The target was a DUF7793 domain-containing protein from Echinicola.

Target sequence: MQYITTNTQEFQLLDNGIIFSRVLPNKYLELEDGRENLKAVATLAPGKRVAIVVDISQAKGISKECRALYGTKQCAEIQYAAGIVAKSKFSKLLGKFFLGFNKPLFPIRLFSDSTMAMEWLKTMKDDEKK

Starting nanobody, numbered sequentially along its chain: EVQLVESGGGVVQPGGSLRLSCAASGFTFSIFVMYWYRQAAGIERELIAAITSSGSPSYVDSVKGRFTISRDNSENTMYLQMNSLRAEDTGLYYCARMNPPATRVANYDDFYSWGQGTLVTVSS

Backbone model:
Amino acid sequence: MQYITTNTQEFQLLDNGIIFSRVLPNKYLELEDGRENLKAVATLAPGKRVAIVVDISQAKGISKECRALYGTKQCAEIQYAAGIVAKSKFSKLLGKFFLGFNKPLFPIRLFSDSTMAMEWLKTMKDDEKK
Amino acid sequence: EVQLVESGGGVVQPGGSLRLSCAASGFTFSIFVMYWYRQAAGIERELIAAITSSGSPSYVDSVKGRFTISRDNSENTMYLQMNSLRAEDTGLYYCARMNPPATRVANYDDFYSWGQGTLVTVSS
Repeated sequence: MQYITTNTQEFQLLDNGIIFSRVLPNKYLELEDGRENLKAVATLAPGKRVAIVVDISQAKGISKECRALYGTKQCAEIQYAAGIVAKSKFSKLLGKFFLGFNKPLFPIRLFSDSTMAMEWLKTMKDDEKK
Repeated sequence: EVQLVESGGGVVQPGGSLRLSCAASGFTFSIFVMYWYRQAAGIERELIAAITSSGSPSYVDSVKGRFTISRDNSENTMYLQMNSLRAEDTGLYYCARMNPPATRVANYDDFYSWGQGTLVTVSS
């Protein structure tokens, strides 16, 4: 399976091993949504960590609890890098809120362009331990 | 090959209604989230609605309560019922789905498959 959807996002495993994801229009992400979304990522790439692009341009928001999930060891066991794409002024503010005052266990960066996020992720590898 | 064909556009008065259709082929329609976008002259395409494989809709605020997205997986067709149309709804309406990128990931615009669009004109 190369494609999974959740209540709040769609996910596609690309040929280069990176996951491209998008938050569905006007969705607000609660903690349970975040857990469902991490499970979807793990399902697409079982037994290994992945890099992911998440386009949040159409997202309504994210709770503090859901944001905190991405700072956990559980998340770091699934994802080794993430590019957050925010194309609108509102979604850029949302992206800054998502990244604000977290100590993430893996690189996370904000981009206005998914091509730039993808190019950055190509320089990121989870090759040191395996 | 993924193909998306929109139909049902036309000229209507403010307050009127139209129903758009998107006929899909070349992929397993029933598993994909499907989208409606619109584009007014001189403006970038804007996402207006999405519907999950199980039929759960979502809408941007500007169309919520006026537009209804639906799908018939047995007919590989998505619909957009547009009610209470306003002049600002005028534009070219596209259906879309997330497209697997080419083997080289060089351009974000290749991440989506698009139809050719159907024109909606709301004029008094």

Every structure and effect on binding described here was predicted by computer, and none was measured.

## Design 1

The starting nanobody received four mutations: V to A at position 33, P to L at 100, A to R at 102 and Y to F at 108. Predicted binding was much weaker.

Binder V33, in CDR1, had rested against target T5, E10 and L24, while in CDR3, P100 met target Q12 and Y108 met target T115. Alanine may have left a gap at position 33, but the mutant could not be placed reliably, and no single mutation could be blamed. The starting nanobody remained the working design.

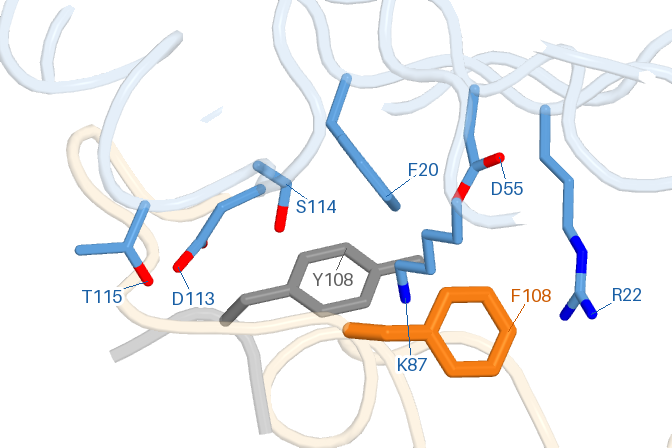
Y to F at position 108, laid onto the earlier pose, with the old side chain gray, the new one orange, and target residues including K87, S114 and T115 blue. The close-ups each come from a single predicted structure, whose polar contacts are dashed; some don't hold up in repeat predictions, and the text doesn't count them.

## Design 2

F to L at position 32 was predicted to impair binding. The binder's phenylalanine had lain against target Y3, and with leucine the binding arrangement became uncertain. A flat aromatic ring probably covered that tyrosine better than a smaller, branched side chain could. F32 was kept.

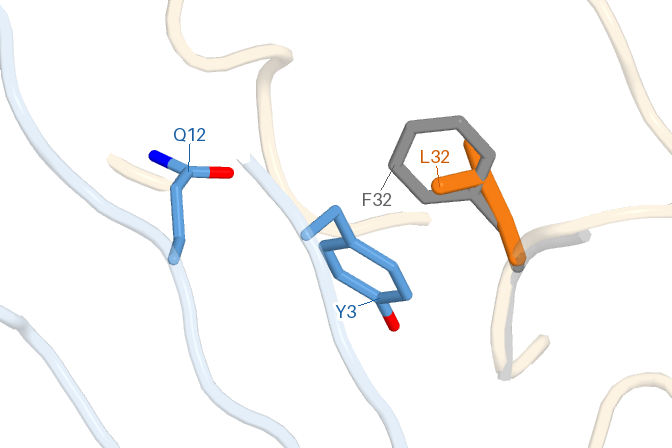
F to L at position 32, with target Y3 and Q12.

## Design 3

This design combined P to A at position 57, A to N at 102, T to V at 103 and Y to E at 108. It outperformed the working design in silico and replaced it, carrying all four mutations forward.

Where binder Y108 had leaned on target T115, E108 formed a salt bridge with target K87 and hydrogen bonds to the side chain and backbone of target S114. A carboxylate suits such partners, which may have offset repulsion from the target's nearby D55 and D113. Binder N102 and V103 only grazed target D15, and position 57 had no consistent contact before or after. E108 offered the most visible explanation, although its contribution was not isolated.

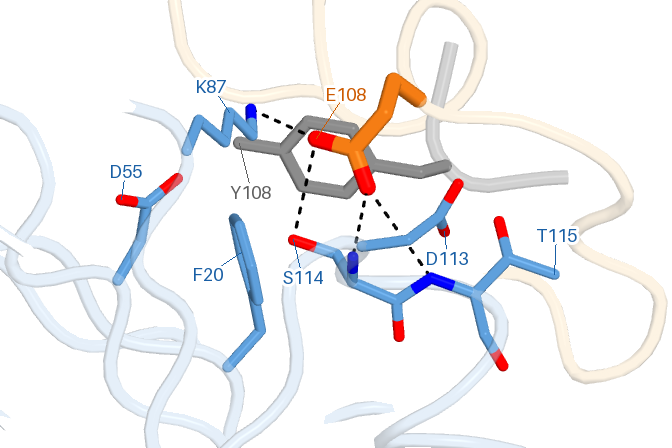
Y to E at position 108, with target D55, K87, D113, S114 and T115.

## Design 4

The next mutations were F to Y at position 32, V to S at 33, P to Y at 101 and E to S at 108. Together they were predicted to be very harmful and were dropped.

No dependable complex emerged. Serine could not retain the binder's salt bridge to target K87, and at position 33 it offered less nonpolar surface to target L24. Tyrosine may also have been too bulky where binder P101 had met target L14.

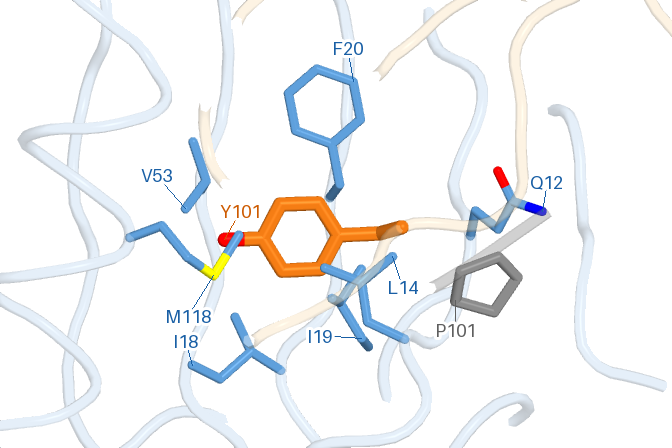
P to Y at position 101, laid onto the earlier pose, with target Q12, L14 and F20.

## Design 5

With Y to K at position 35, predicted binding was far weaker. Binder Y35 had hydrogen-bonded to target E10 and lain against both E10 and R22. Lysine might seem a natural partner for the glutamate, but the mutant had no clear placement. Losing the ring and bringing a positive charge near target R22 were plausible costs, and Y35 stayed.

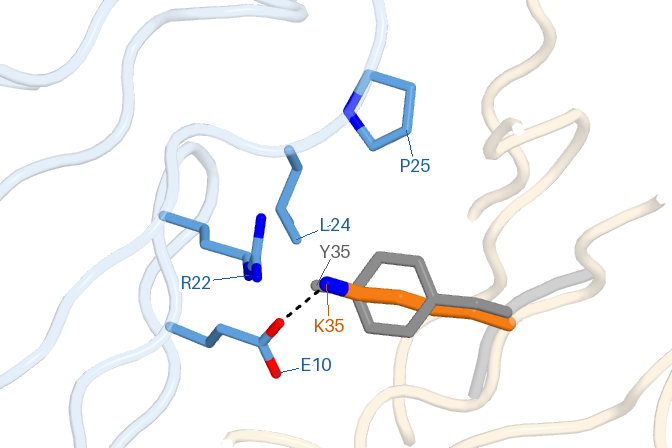
Y to K at position 35, with target E10, R22, L24 and P25.

## Design 6

A design with M to I at position 98 underperformed in silico and was set aside. Isoleucine touched target Y3, E10, Q12 and F20 just as methionine had, and binder Y35 even gained contact with target L24. The contacts did not explain the decline.

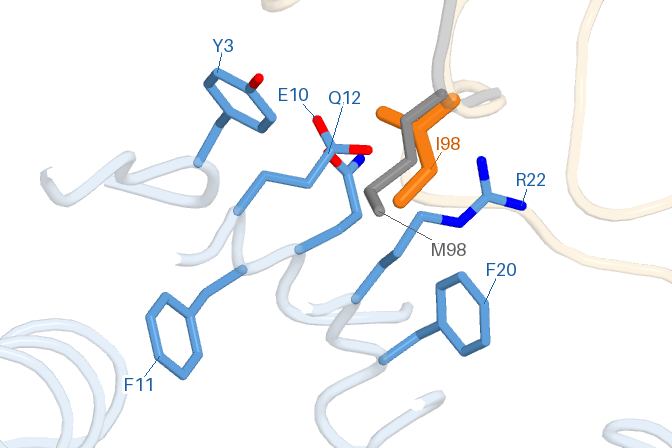
M to I at position 98, with target Y3, E10, Q12 and F20.

## Design 7

I to Y at position 31, Y to V at 35, A to M at 50 and P to I at 101 were jointly predicted to impair binding severely. None was retained.

The new contacts could not be established. Valine, however, lacks the hydroxyl through which binder Y35 had bonded to target E10, and methionine may have crowded the spot where the small A50 sat against target P25.

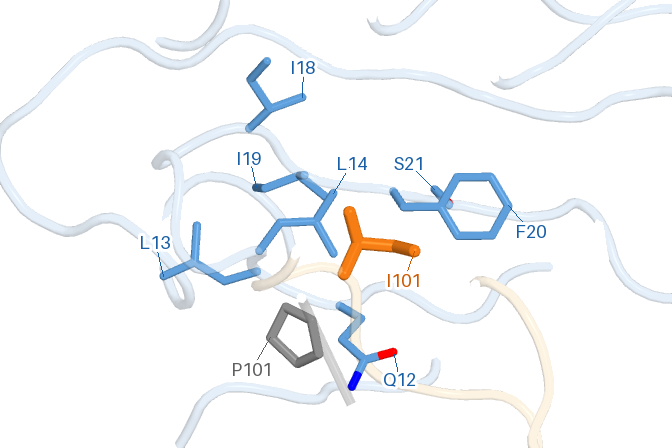
P to I at position 101, laid onto the earlier pose, with target Q12, L14 and F20.

## Design 8

This design carried Y to P at position 59, M to G at 98, P to G at 101 and Y to K at 112. It greatly underperformed the working design in silico.

Its position on the target was unresolved. The glycines removed side chains that had covered target F20 and L14, among others, and probably loosened CDR3. Lysine also introduced a positive charge where binder Y112 had hydrogen-bonded to the positive target R22.

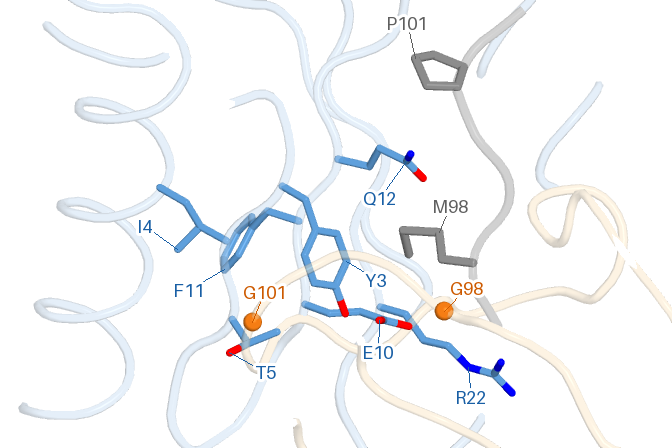
M to G at position 98 and P to G at 101, laid onto the earlier pose, with target Y3, E10 and Q12.

## Design 9

After A to V at position 50, V to H at 103, E to L at 108 and Y to W at 112, predicted binding was much weaker, so the working design stood.

Leucine could not reproduce the polar bonds from binder E108 to target K87 and S114, and tryptophan may have fitted poorly beside target R22. Without a trustworthy structure, these explanations remained tentative.

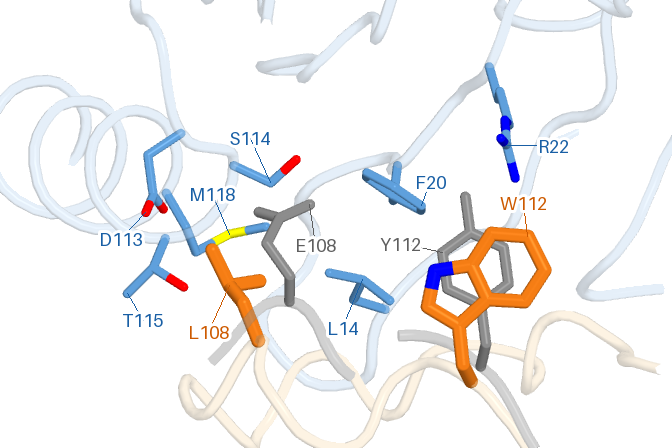
E to L at position 108 and Y to W at 112, laid onto the earlier pose, with target R22, D113 and S114.

## Design 10

V to L at position 33 was combined with A to W at 50, M to S at 98 and P to R at 101. The set was predicted to be highly harmful and was discarded.

Compact binder residues that had touched target L24, P25 and L14 all grew, while the long M98 shrank. This probably spoiled the match between the surfaces, though no reliable arrangement was available to show it.

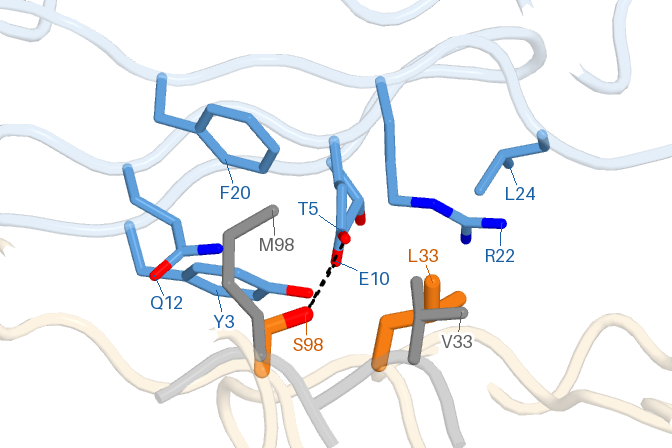
M to S at position 98 and V to L at 33, with target Y3, T5, E10, F20 and L24.

## Design 11

S to G at position 58, in CDR2, made predicted binding weaker. The serine had sat against target P25 and hydrogen-bonded to its backbone, whereas glycine hardly reached it. Binder E108 also lost its bond to the backbone of target S114, and binder F111 lost contact with target M118. A new hydrogen bond from binder S56 to target K27 apparently did not compensate, and S58 was retained.

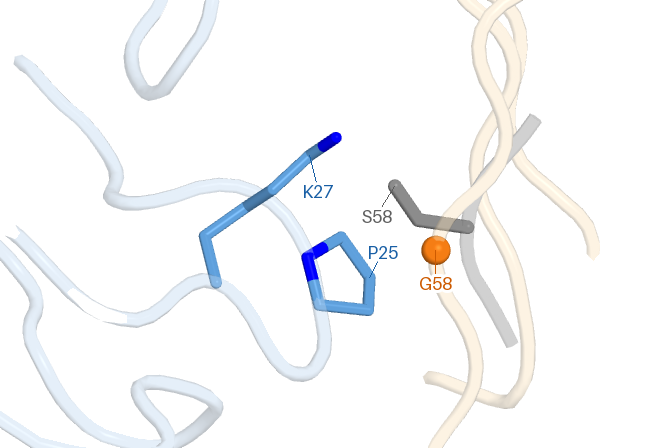
S to G at position 58, with target P25 and K27.

## Design 12

Here the mutations were S to W at position 56, Y to F at 59, F to L at 111 and Y to T at 112. The design underperformed by a wide margin in silico and was not adopted.

Binder S56 and Y59 had only skimmed the target, but F111 had nestled against target F20, S114 and M118, and Y112 had engaged target R22. Losing both CDR3 rings was a plausible cause, although the mutant's contacts were uncertain.

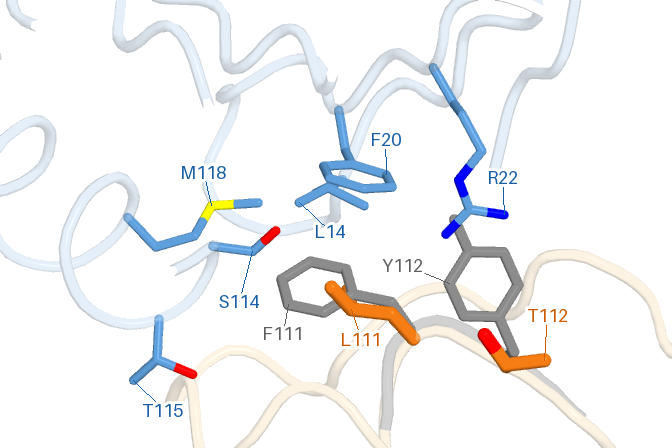
F to L at position 111 and Y to T at 112, with target F20, R22, S114 and M118.

## Design 13

Y to R at position 35, S to D at 56, N to L at 102 and Y to L at 112 were together predicted to impair binding greatly. The working design was unchanged.

No convincing complex formed in the prediction. Two binder tyrosines that had flanked target R22 were gone, and arginine at position 35, like lysine earlier, may have been repelled by it.

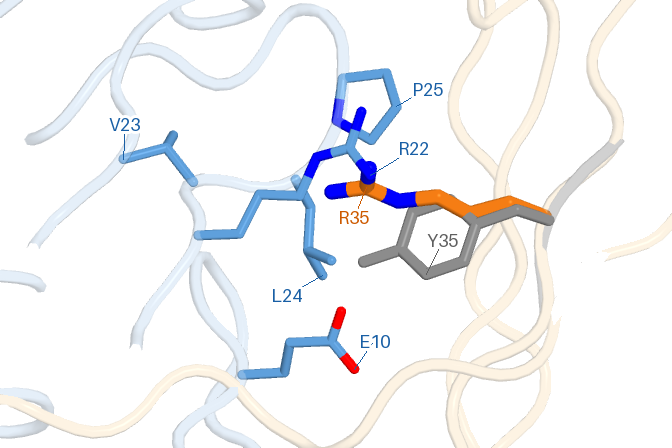
Y to R at position 35, laid onto the earlier pose, with target E10, R22 and L24.

## Design 14

With I to W at position 31, Y to L at 59, M to H at 98 and N to L at 107, predicted binding was far weaker, and the set was rejected.

Of the replaced residues, only M98 had made substantial contact, with target Y3, E10, Q12 and F20. A rigid, polar histidine may have suited that space poorly, but the mutant's placement was unclear and the other mutations could have contributed.

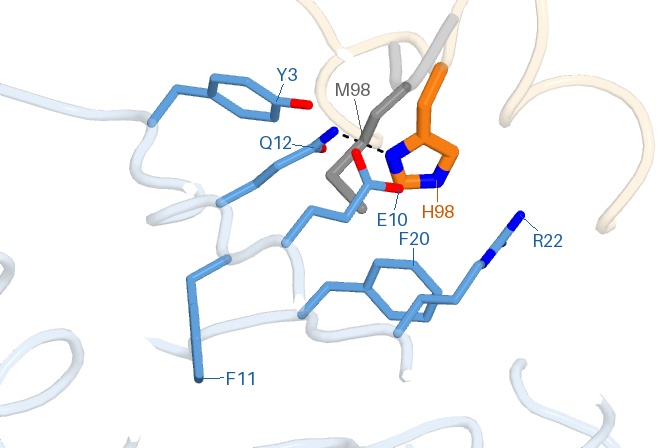
M to H at position 98, with target Y3, E10, Q12 and F20.

## Design 15

P to V at position 100 was predicted to improve binding greatly, and this became the working design.

Binder P100 had only brushed target Q12. Valine made a backbone hydrogen bond to Q12 and fitted against target Q12, L14 and F20. Unlike proline, valine has a backbone NH to donate and allows more backbone conformations, which probably let the loop settle onto this largely nonpolar patch. Nearby, binder N102 gained hydrogen bonds to the side chain and backbone of target D15, while binder M98 gave up contact with target Q12.

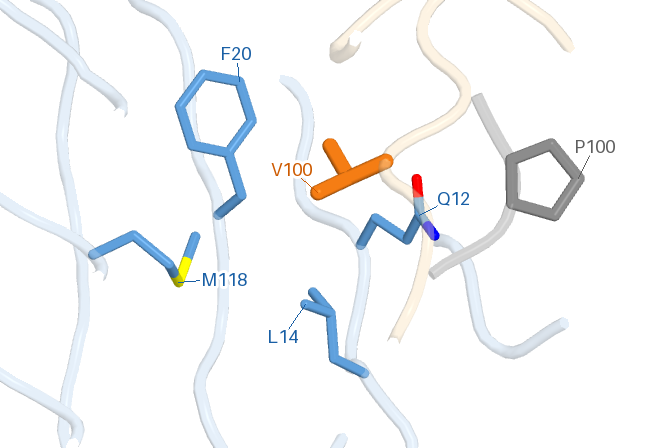
P to V at position 100, with the old binder laid onto the new pose beside target Q12, L14, F20 and M118.

## Design 16

I to F at position 31 was predicted to be harmful and was not kept. Isoleucine had lightly touched target Y3 and T5, and phenylalanine merely grazed Y3. The ring gained no real packing, but so small a contact change did not clearly explain the result.

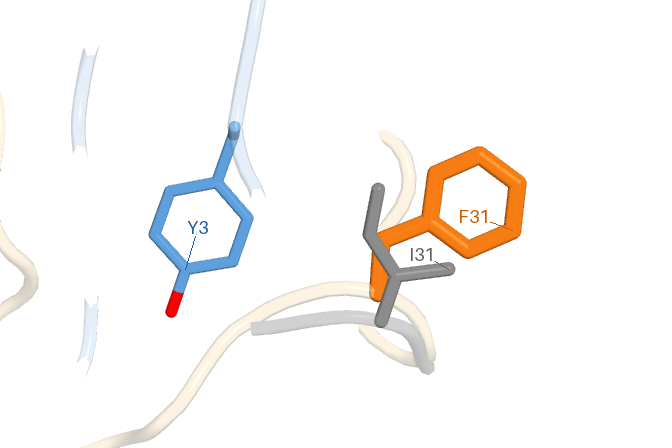
I to F at position 31, with target Y3.

## Design 17

Mutating Y to D at position 112 left predicted binding much weaker. The tyrosine had both hydrogen-bonded to target R22 and lain against it. Aspartate could in principle form a salt bridge there, yet the mutant found no well-defined fit. This suggested that the ring's reach and surface mattered more than an opposite charge, and Y112 stayed.

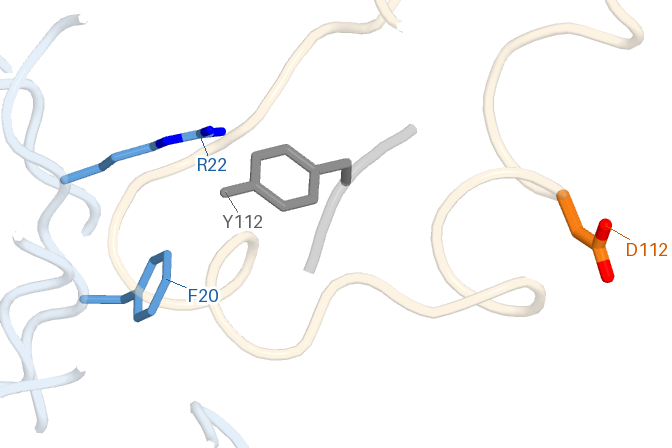
Y to D at position 112, laid onto the earlier pose, with target F20 and R22.

## Design 18

The design with N to V at position 102 strongly underperformed in silico, so N102 was kept.

The asparagine's hydrogen bonds to target D15 disappeared, and valine instead lay against target Q12 and L14. Binder V102 and N99 made backbone hydrogen bonds to target Q12, while binder V100 lost its own, along with its packing against target L14 and F20. The bonds to D15 had probably helped hold CDR3 in its favored alignment.

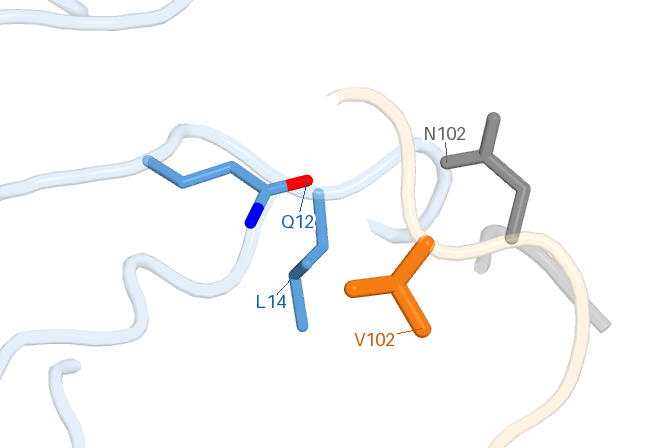
N to V at position 102, with the old binder laid onto the new pose beside target Q12 and L14.

## What the predictions favored

Design 15 was the best overall, with much stronger predicted binding than the start and a moderately confident modelled interface. It carried P to A at position 57, P to V at 100, A to N at 102, T to V at 103 and Y to E at 108.

Final sequence: EVQLVESGGGVVQPGGSLRLSCAASGFTFSIFVMYWYRQAAGIERELIAAITSSGSASYVDSVKGRFTISRDNSENTMYLQMNSLRAEDTGLYYCARMNVPNVRVANEDDFYSWGQGTLVTVSS

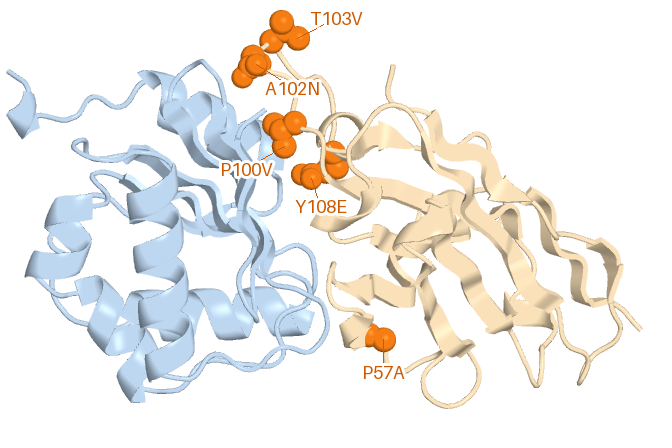
The final complex, with the target pale blue, the binder pale orange and the side chains that differ from the start as orange spheres.

The predictions most clearly favored a CDR3 with valine at position 100, offering a free backbone NH and nonpolar packing near target Q12, L14 and F20, and asparagine at 102 to hydrogen-bond with target D15. Glutamate at 108 appeared to suit target K87 and S114, though it was never tested alone.

Elsewhere on the binder, they favored an aromatic F32 against target Y3, tyrosines at 35 and 112 around target E10 and R22, a flexible methionine at 98, and a serine at 58 bonded to the backbone of target P25. Binder V33, A50 and F111 supplied further packing but were changed only in groups, and the framework contacts from Y37 and L47 went untested. The predictions argued against trading the tyrosines at 35 and 112 for charged residues, enlarging I31 to an aromatic, or removing the hydrogen-bonding side chains at 58 and 102.